# Tuning a nanobody against arsenate reductase

Target, arsenate reductase from Abyssicoccus albus: MMLKVYELKSCSTCKKAIKTLDDHDIPYERIDIRENPPTMDVLTHVIGLDDVDLDQMLNKRGNSYKELGLKEKLSDMAMTDVLKLMASDGMLIKRPFVYDGEQASFGFKESEFTNKWLNQ

Starting nanobody: QVQLQESGGGLVQPGGSLRLSCAASGRIRRSDTFSWFRQAPGKEREFVAVADINLRDTFYADSVQGRFTVSRDDAKNTVYLQMNSLKPEDTAVYYCAIYRPTGSKIYQLYWGQGTQVTVSA

The predicted pose of the binder on its target:
Amino acid sequence: MMLKVYELKSCSTCKKAIKTLDDHDIPYERIDIRENPPTMDVLTHVIGLDDVDLDQMLNKRGNSYKELGLKEKLSDMAMTDVLKLMASDGMLIKRPFVYDGEQASFGFKESEFTNKWLNQ
Amino acid sequence: QVQLQESGGGLVQPGGSLRLSCAASGRIRRSDTFSWFRQAPGKEREFVAVADINLRDTFYADSVQGRFTVSRDDAKNTVYLQMNSLKPEDTAVYYCAIYRPTGSKIYQLYWGQGTQVTVSA
Repeated sequence: MMLKVYELKSCSTCKKAIKTLDDHDIPYERIDIRENPPTMDVLTHVIGLDDVDLDQMLNKRGNSYKELGLKEKLSDMAMTDVLKLMASDGMLIKRPFVYDGEQASFGFKESEFTNKWLNQ
Repeated sequence: QVQLQESGGGLVQPGGSLRLSCAASGRIRRSDTFSWFRQAPGKEREFVAVADINLRDTFYADSVQGRFTVSRDDAKNTVYLQMNSLKPEDTAVYYCAIYRPTGSKIYQLYWGQGTQVTVSA
């Protein structure tokens, strides 16, 4: 499966990830996370991966997270409800979200990003 | 804390049916989410189904949609996966899991030990 990068053009962290992929000639598809958030199928697969937890997936600094009061509500919400919110509001997802059908990453730390995506 | 034990796996011919059970020790809570995953040899674990405990929302992987159904028996503290029209591609170890909301780590994930399903002639 081709690498999918869910991002925003204005996101500086996303620009760093894109530059890294470009510098190493890694093919990818850019997806605007606001207009086309990841689907429930994608999110349910990703949450089951050994190296991913919900904390890593959520954009806790964003306005959507704060306005919904998620810091206080998450401990009482079913996982399916949280994933539905993320699928309906991509601004709740930490950017960039990179996915190839098997592995996933959230955000950008250069060493972790390069180890996961460039050593394939 | 909750412990999970799957059962009901086995060898079945293509087109056959199995019902997997996942018995929980301790009480299943209203905010719990339960799920089924499977893992074939040499492959990543893949999503099969997820549901909130009241089955209000259920989601299935495309590969099993229309063939597999989740259900629950509250009195037995058990969740089920009914698998119909089984194919060789369904051969895997099937795991149940419960996602439980907690304070600091948003959700705690409890996995079962797995049960083998083999679909072959």

The site is largely helical and spans two stretches of the target, M40 to D55 and L74 to K84. It combines hydrophobic side chains, exposed backbone and several aspartates. At the start, the nanobody's T33, Y99 and Y107 all touch target M79.

Numbering is sequential along each chain, and residues belong to the nanobody unless marked as the target's. All structures and binding effects come from computed models of the interface, not from measurement. Each candidate modifies the baseline, the best design so far.

## Candidate 1: F to I at position 34, D to N at 57, S to G at 104

D57 in CDR2 forms a salt bridge with target K84 but lies near target D81; F34 and S104 make no steady contact. Predicted affinity is higher, and this becomes the baseline. The pose shifts, and N57 hydrogen-bonds to target D81. Relief of charge repulsion may contribute, though no change is isolated.

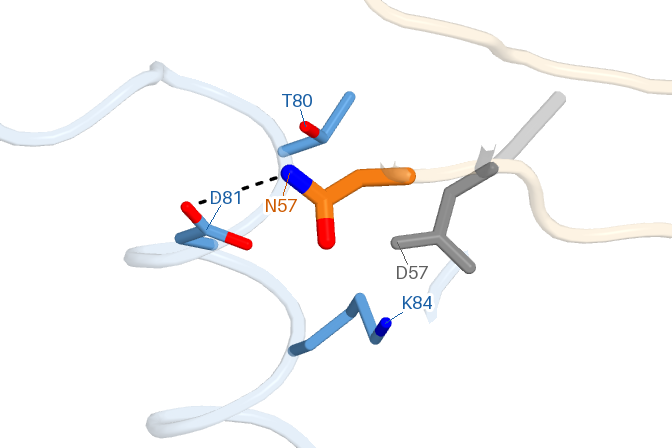
D to N at position 57, with the old side chain gray, the new orange, and target T80, D81 and K84 blue. Dashes in these pictures mark polar contacts in a single prediction; the text goes by what most predictions agree on, which may be fewer bonds.

## Candidate 2: K to R at position 105, Q to L at 108

In CDR3, K105 touches target D53 and L54 and pairs with target D55, while Q108 has no steady partner. The calculation favors the candidate, so both changes are kept. R105 retains the salt bridge and adds a hydrogen bond to the target's L74 backbone, plausibly through its broader guanidinium group.

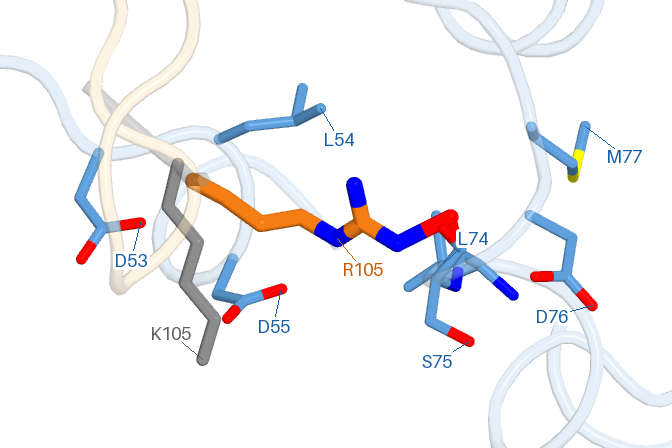
K to R at position 105, near target L54, D55 and L74.

## Candidate 3: F to W at position 59, Y to T at 99

F59 rests on target M40. Y99 lies against target T44, I47, G48 and M79 and hydrogen-bonds to the target's T44 backbone. The result is a far poorer predicted binder, with no reliable pose. Losing the tyrosine's packing or crowding position 59 could be responsible.

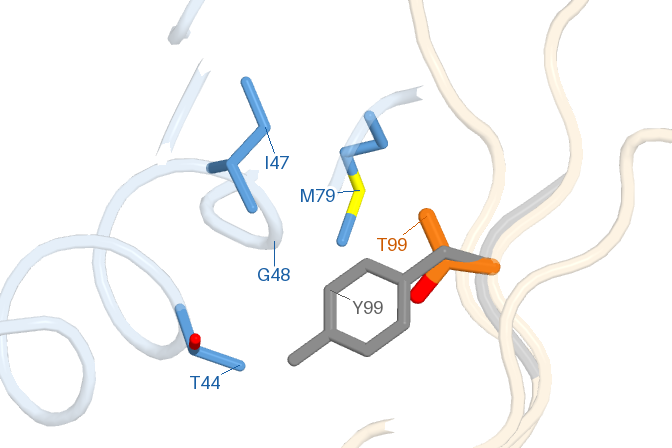
Y to T at position 99, overlaid on the baseline pose beside target T44, I47 and M79.

## Candidate 4: T to D at position 33, P to N at 101

T33 in CDR1 touches target M79; P101 in CDR3 has no steady contact. Predicted affinity is much lower. D33 hydrogen-bonds to target M79 and T80, and N101 to the backbone of target L74 and M77. However, the pose shifts and Y99 loses its hydrogen bond, suggesting that the new contacts compete with existing ones.

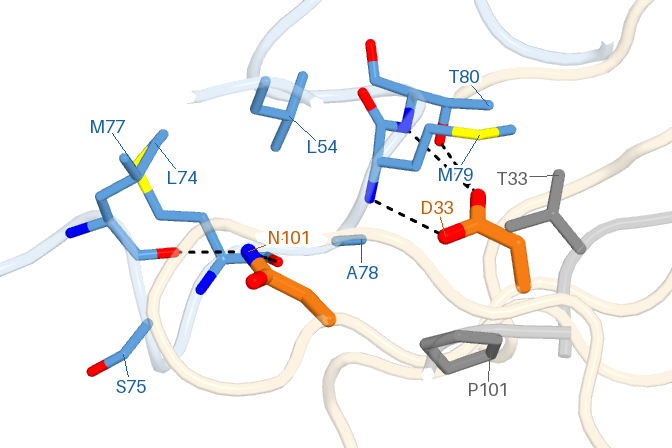
T to D at position 33 and P to N at 101, near target L74, M77, M79 and T80.

## Candidate 5: T to D at position 33, Y to R at 107

Both old residues touch target M79, and Y107 also meets target I47. The pair is strongly disfavored by the calculation, and no dependable pose emerges. Two new charges may suit this hydrophobic patch poorly in the current arrangement.

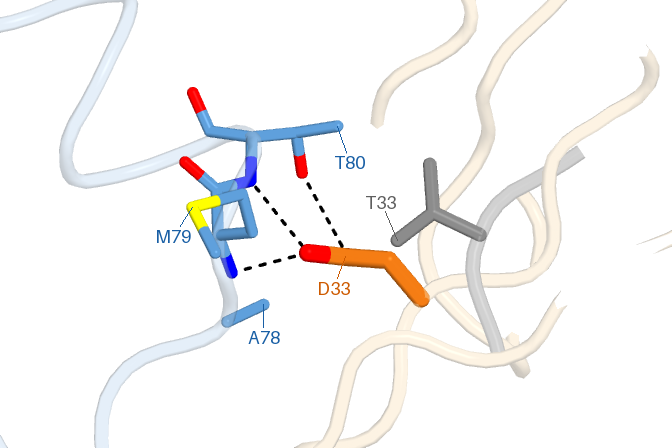
T to D at position 33, near target A78, M79 and T80.

## Candidate 6: D to Q at position 52, Y to W at 99

D52 grazes target A78 and T80, while Y99 spans target T44, I47, G48 and M79. The changes are predicted to be very harmful. Placement becomes uncertain, possibly because the larger indole does not fit the tyrosine's space.

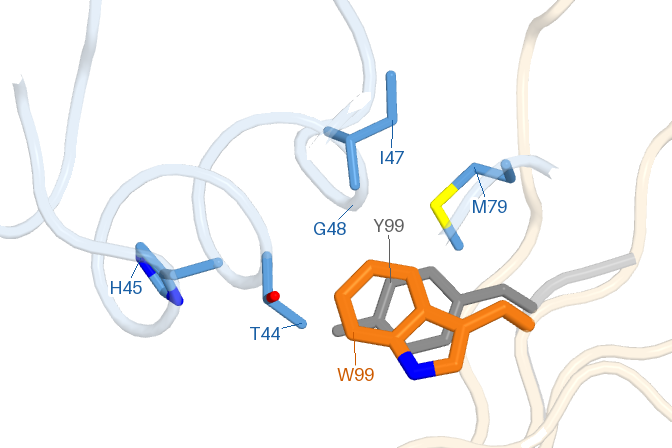
Y to W at position 99, near target T44, I47 and M79.

## Candidate 7: S to T at position 31, T to D at 33, P to N at 101

Of these residues, only T33 has a steady partner, target M79. This is a poorer predicted binder. T31 reaches target D76 and M77, and D33 and N101 bond as in candidate 4. The pose again shifts, and contacts lost by framework F37 and F47 may outweigh the gains.

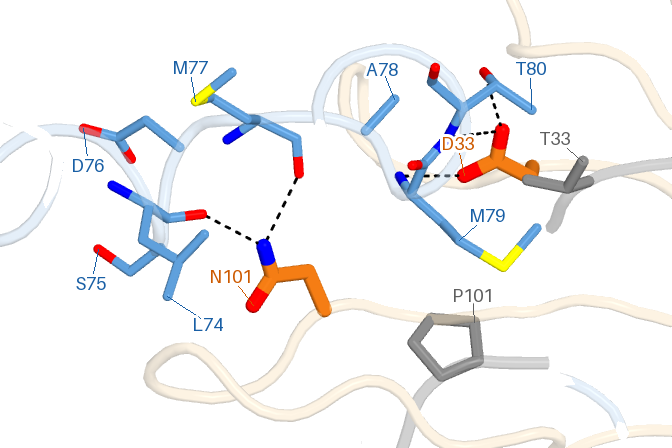
T to D at position 33 and P to N at 101, along target L74 to T80.

## Candidate 8: T to D at position 33, I to L at 53

T33 sits against target M79; I53 makes no lasting contact. Predicted affinity is lower. D33 still touches target M79 but forms no hydrogen bond, perhaps leaving its charge uncompensated. L53 gains no partner.

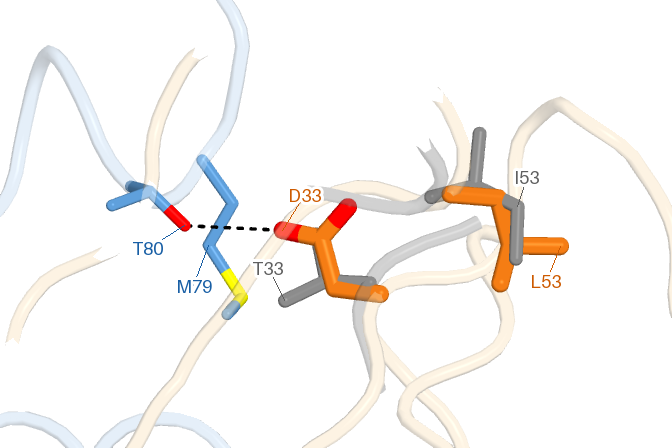
T to D at position 33 and I to L at 53, with target M79 and T80.

## Candidate 9: Y to F at position 99, Y to L at 107

Both tyrosines cover target I47 and M79. The calculation heavily disfavors their replacement and yields no trustworthy pose. Hydrophobicity alone seems insufficient here; the Y99 hydroxyl or the shape of Y107 may matter.

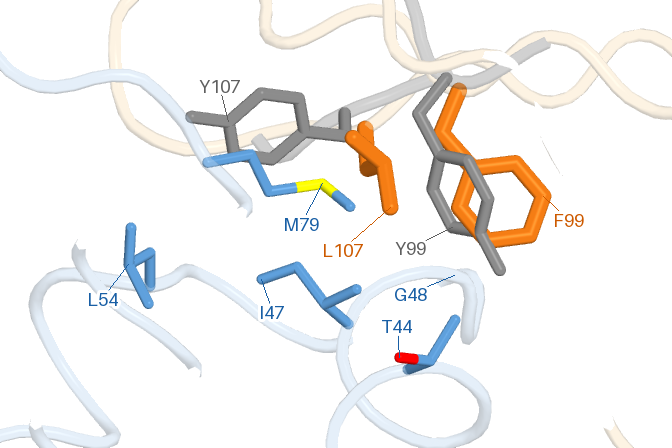
Y to F at position 99 and Y to L at 107, overlaid on the baseline pose beside target I47 and M79.

## Candidate 10: T to D at position 33, F to A at 59, P to N at 101

T33 contacts target M79, F59 contacts target M40, and P101 lacks a steady partner. The combination is predicted to be harmful. D33 and N101 bond to target backbone, and A59 touches target M40 and T44. The likely cost is another shift, which removes framework contacts and the Y99 hydrogen bond.

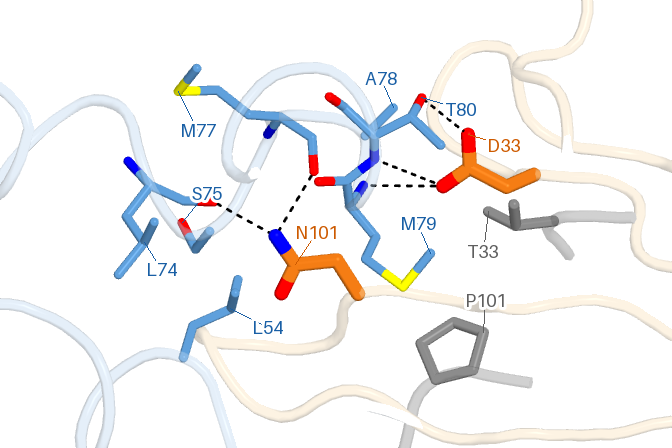
T to D at position 33 and P to N at 101, beside target L74, M77 and T80.

## Candidate 11: S to T at position 31, T to D at 33, F to A at 59

S31 has no regular contact, while T33 and F59 meet target M79 and M40, respectively. This is a better predicted binder and the new baseline. D33 hydrogen-bonds to the backbone and side chain of target T80, and A59 touches target M40 and K84. Aspartate may pay off when it finds hydrogen-bond donors without costing Y99 its own bond.

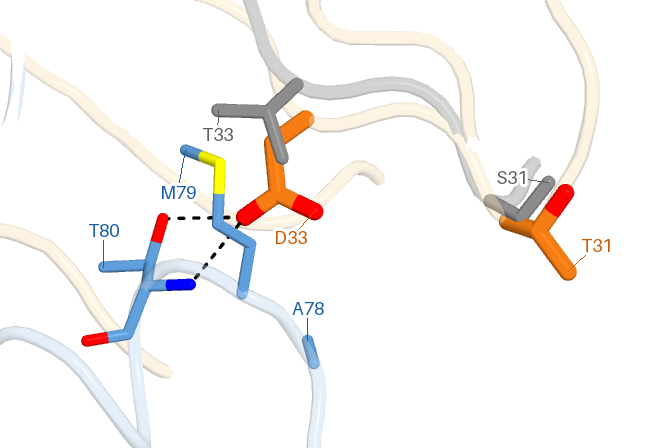
T to D at position 33 and S to T at 31, near target A78, M79 and T80.

## Candidate 12: R to L at position 29, Y to F at 99, Y to R at 107

R29 makes no steady contact. Both tyrosines touch target I47 and M79, and Y107 also reaches target L54. Predicted affinity is far lower, and the pose is unresolved. Losing the Y99 hydroxyl and Y107 ring together may unsettle CDR3.

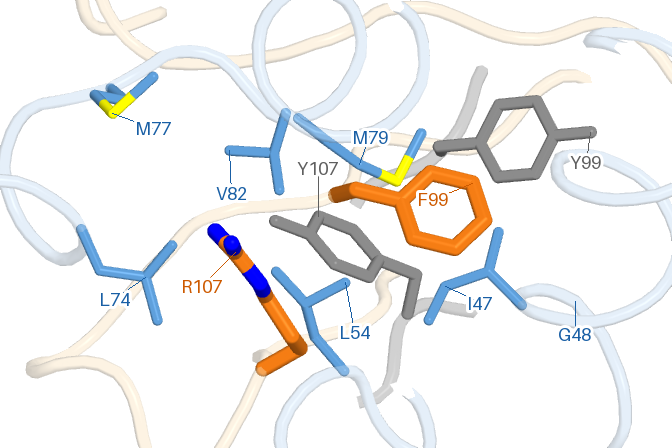
Y to F at position 99 and Y to R at 107, near target I47, L54 and M79.

## Candidate 13: V to E at position 50, Y to L at 99, I to L at 106

V50 touches target T44, Y99 bonds to that residue's backbone, and I106 meets target D53. The calculation strongly disfavors the set. No reliable pose shows why, but leucine cannot make the tyrosine's hydrogen bond, and glutamate may bury a charge.

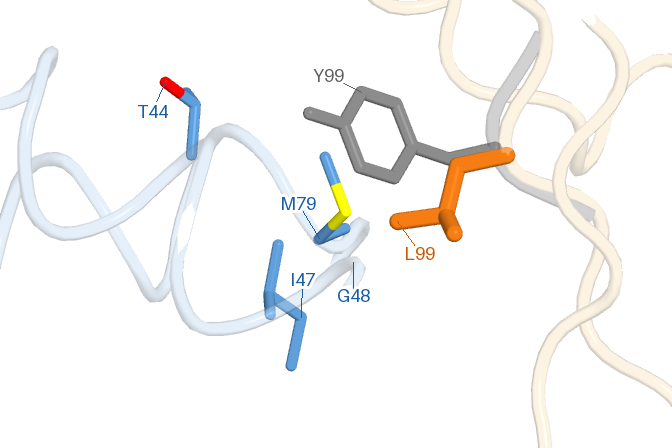
Y to L at position 99, overlaid on the baseline pose beside target T44, I47 and M79.

## Candidate 14: A to L at position 59, I to L at 106

A59 contacts target M40 and K84, and I106 contacts target D53. Together the changes are predicted to be very harmful, leaving placement uncertain. Extra bulk seems an incomplete explanation, since position 59 previously held phenylalanine, so side-chain shape at either position may matter.

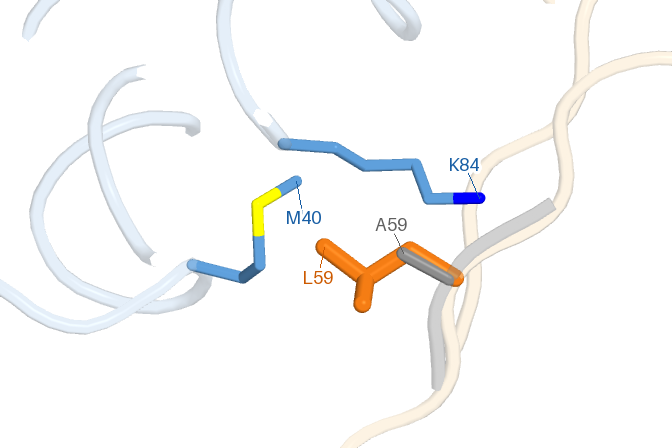
A to L at position 59, overlaid on the baseline pose beside target M40 and K84.

## Candidate 15: T to L at position 58, Y to R at 99

The T58 backbone hydrogen-bonds to target K84, and Y99 lies against target I47 and M79. A much poorer predicted binder results, without a credible pose. Arginine's charge is probably ill suited to that hydrophobic surface, though L58 may contribute.

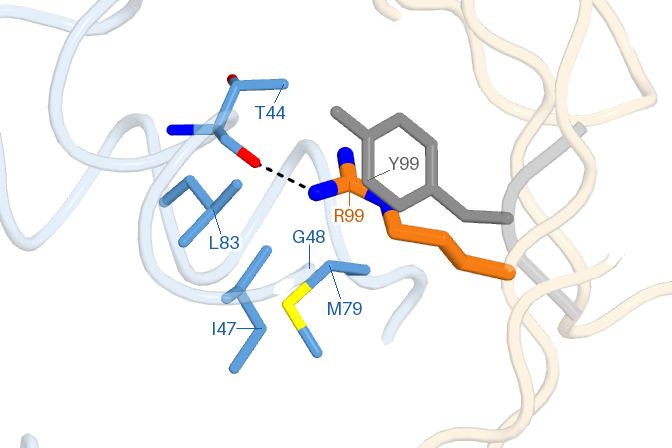
Y to R at position 99, near target T44, I47 and M79.

## Candidate 16: Y to G at position 99, P to N at 101, Y to R at 107

The tyrosines share target I47 and M79, while P101 has no steady contact. Predicted affinity is higher, and all three changes enter the baseline. In a shifted pose, G99 only brushes target M79, N101 bonds to the backbone of target L74 and M77, and R107 lies against target D53. N101 and R107 previously appeared only in disfavored candidates, so removing both rings may let CDR3 rearrange to accommodate them.

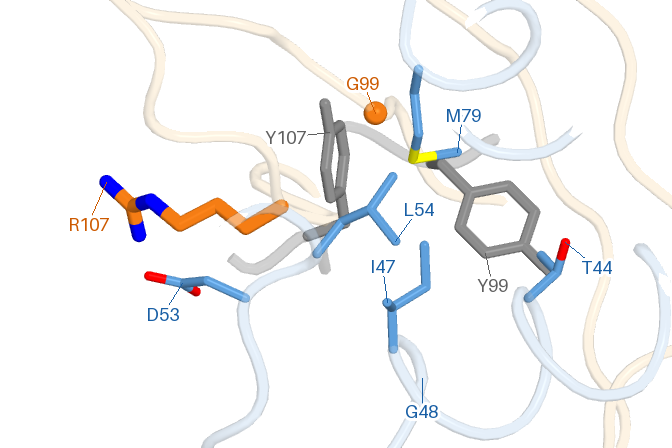
Y to G at position 99 and Y to R at 107, near target I47, D53 and M79.

## Candidate 17: D to V at position 33, V to I at 50, N to T at 101

D33 bonds to target M79 and T80, N101 bonds to target L74 and M77, and V50 touches target T44. Predicted affinity falls sharply, and no dependable pose remains. Valine cannot replace aspartate's side-chain hydrogen bonds, and threonine may lack asparagine's reach.

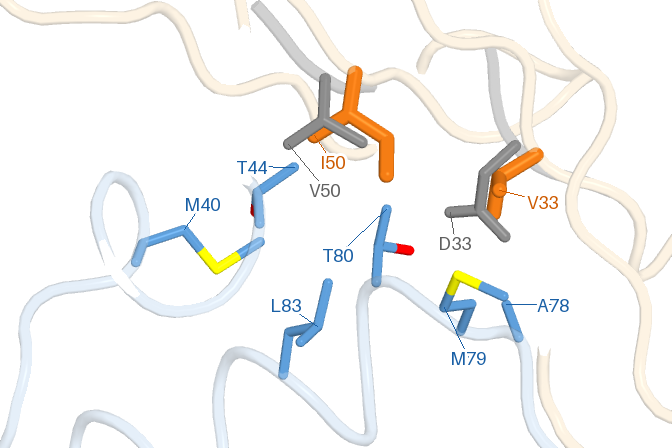
D to V at position 33 and V to I at 50, near target T44, M79 and T80.

## Candidate 18: I to F at position 34, I to L at 53

Neither isoleucine steadily contacts the target, and the first change restores the starting residue. The calculation favors the pair, which is kept. Neither new residue gains a partner, so the contacts do not explain the improvement.

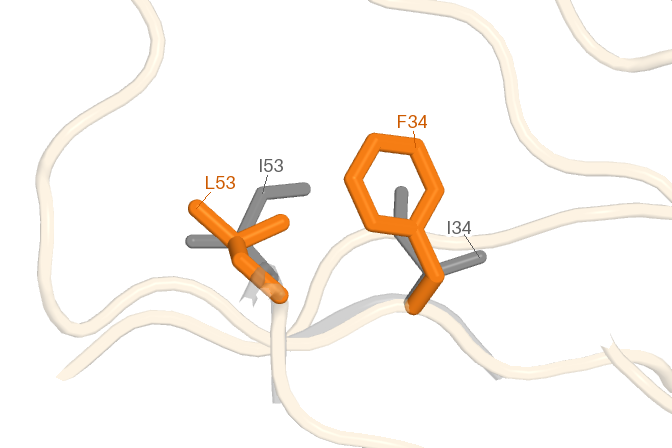
I to F at position 34 and I to L at 53, with no target residue close enough to draw.

## The final design

Candidate 18 is the best overall, a far better predicted binder than the start, with a confidently modelled interface.

Final sequence: QVQLQESGGGLVQPGGSLRLSCAASGRIRRTDDFSWFRQAPGKEREFVAVADLNLRNTAYADSVQGRFTVSRDDAKNTVYLQMNSLKPEDTAVYYCAIGRNTGGRIRLLYWGQGTQVTVSA

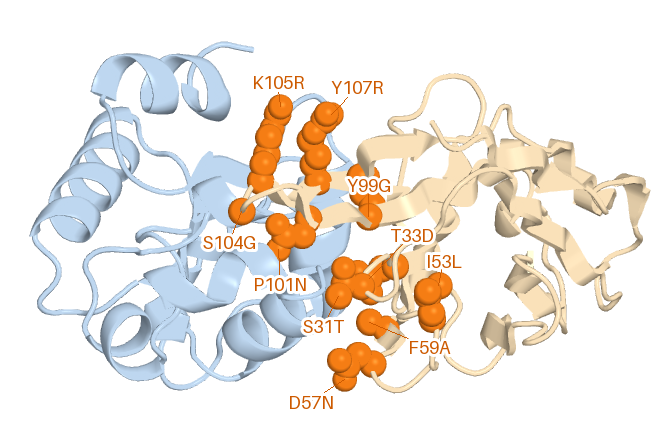
The final complex, with the target pale blue, the nanobody pale orange and side chains that differ from the start as orange spheres.

## What this target wants from a binder

The predictions favor short polar side chains along the target's exposed backbone: D33 at target M79 and T80, and N101 at target L74 and M77. Hydrophobic I106 and L108 cover the patch around target I47, L54 and M79, while aromatic F37 and F47 rest on the helix bearing target T44 and H45. Near the target's aspartates, neutral or positive partners are preferred: N57 for target D81, R45 for target D50 and R105 for target D53.

These preferences depend on context. The calculation supports either Y99 with Y107, or G99 with N101 and R107, and disfavors every partial exchange tried. It also argues against other replacements for Y99, leucine at 106, and removing the polar groups at 33 and 101 from the final pose, although each was tested only alongside other changes.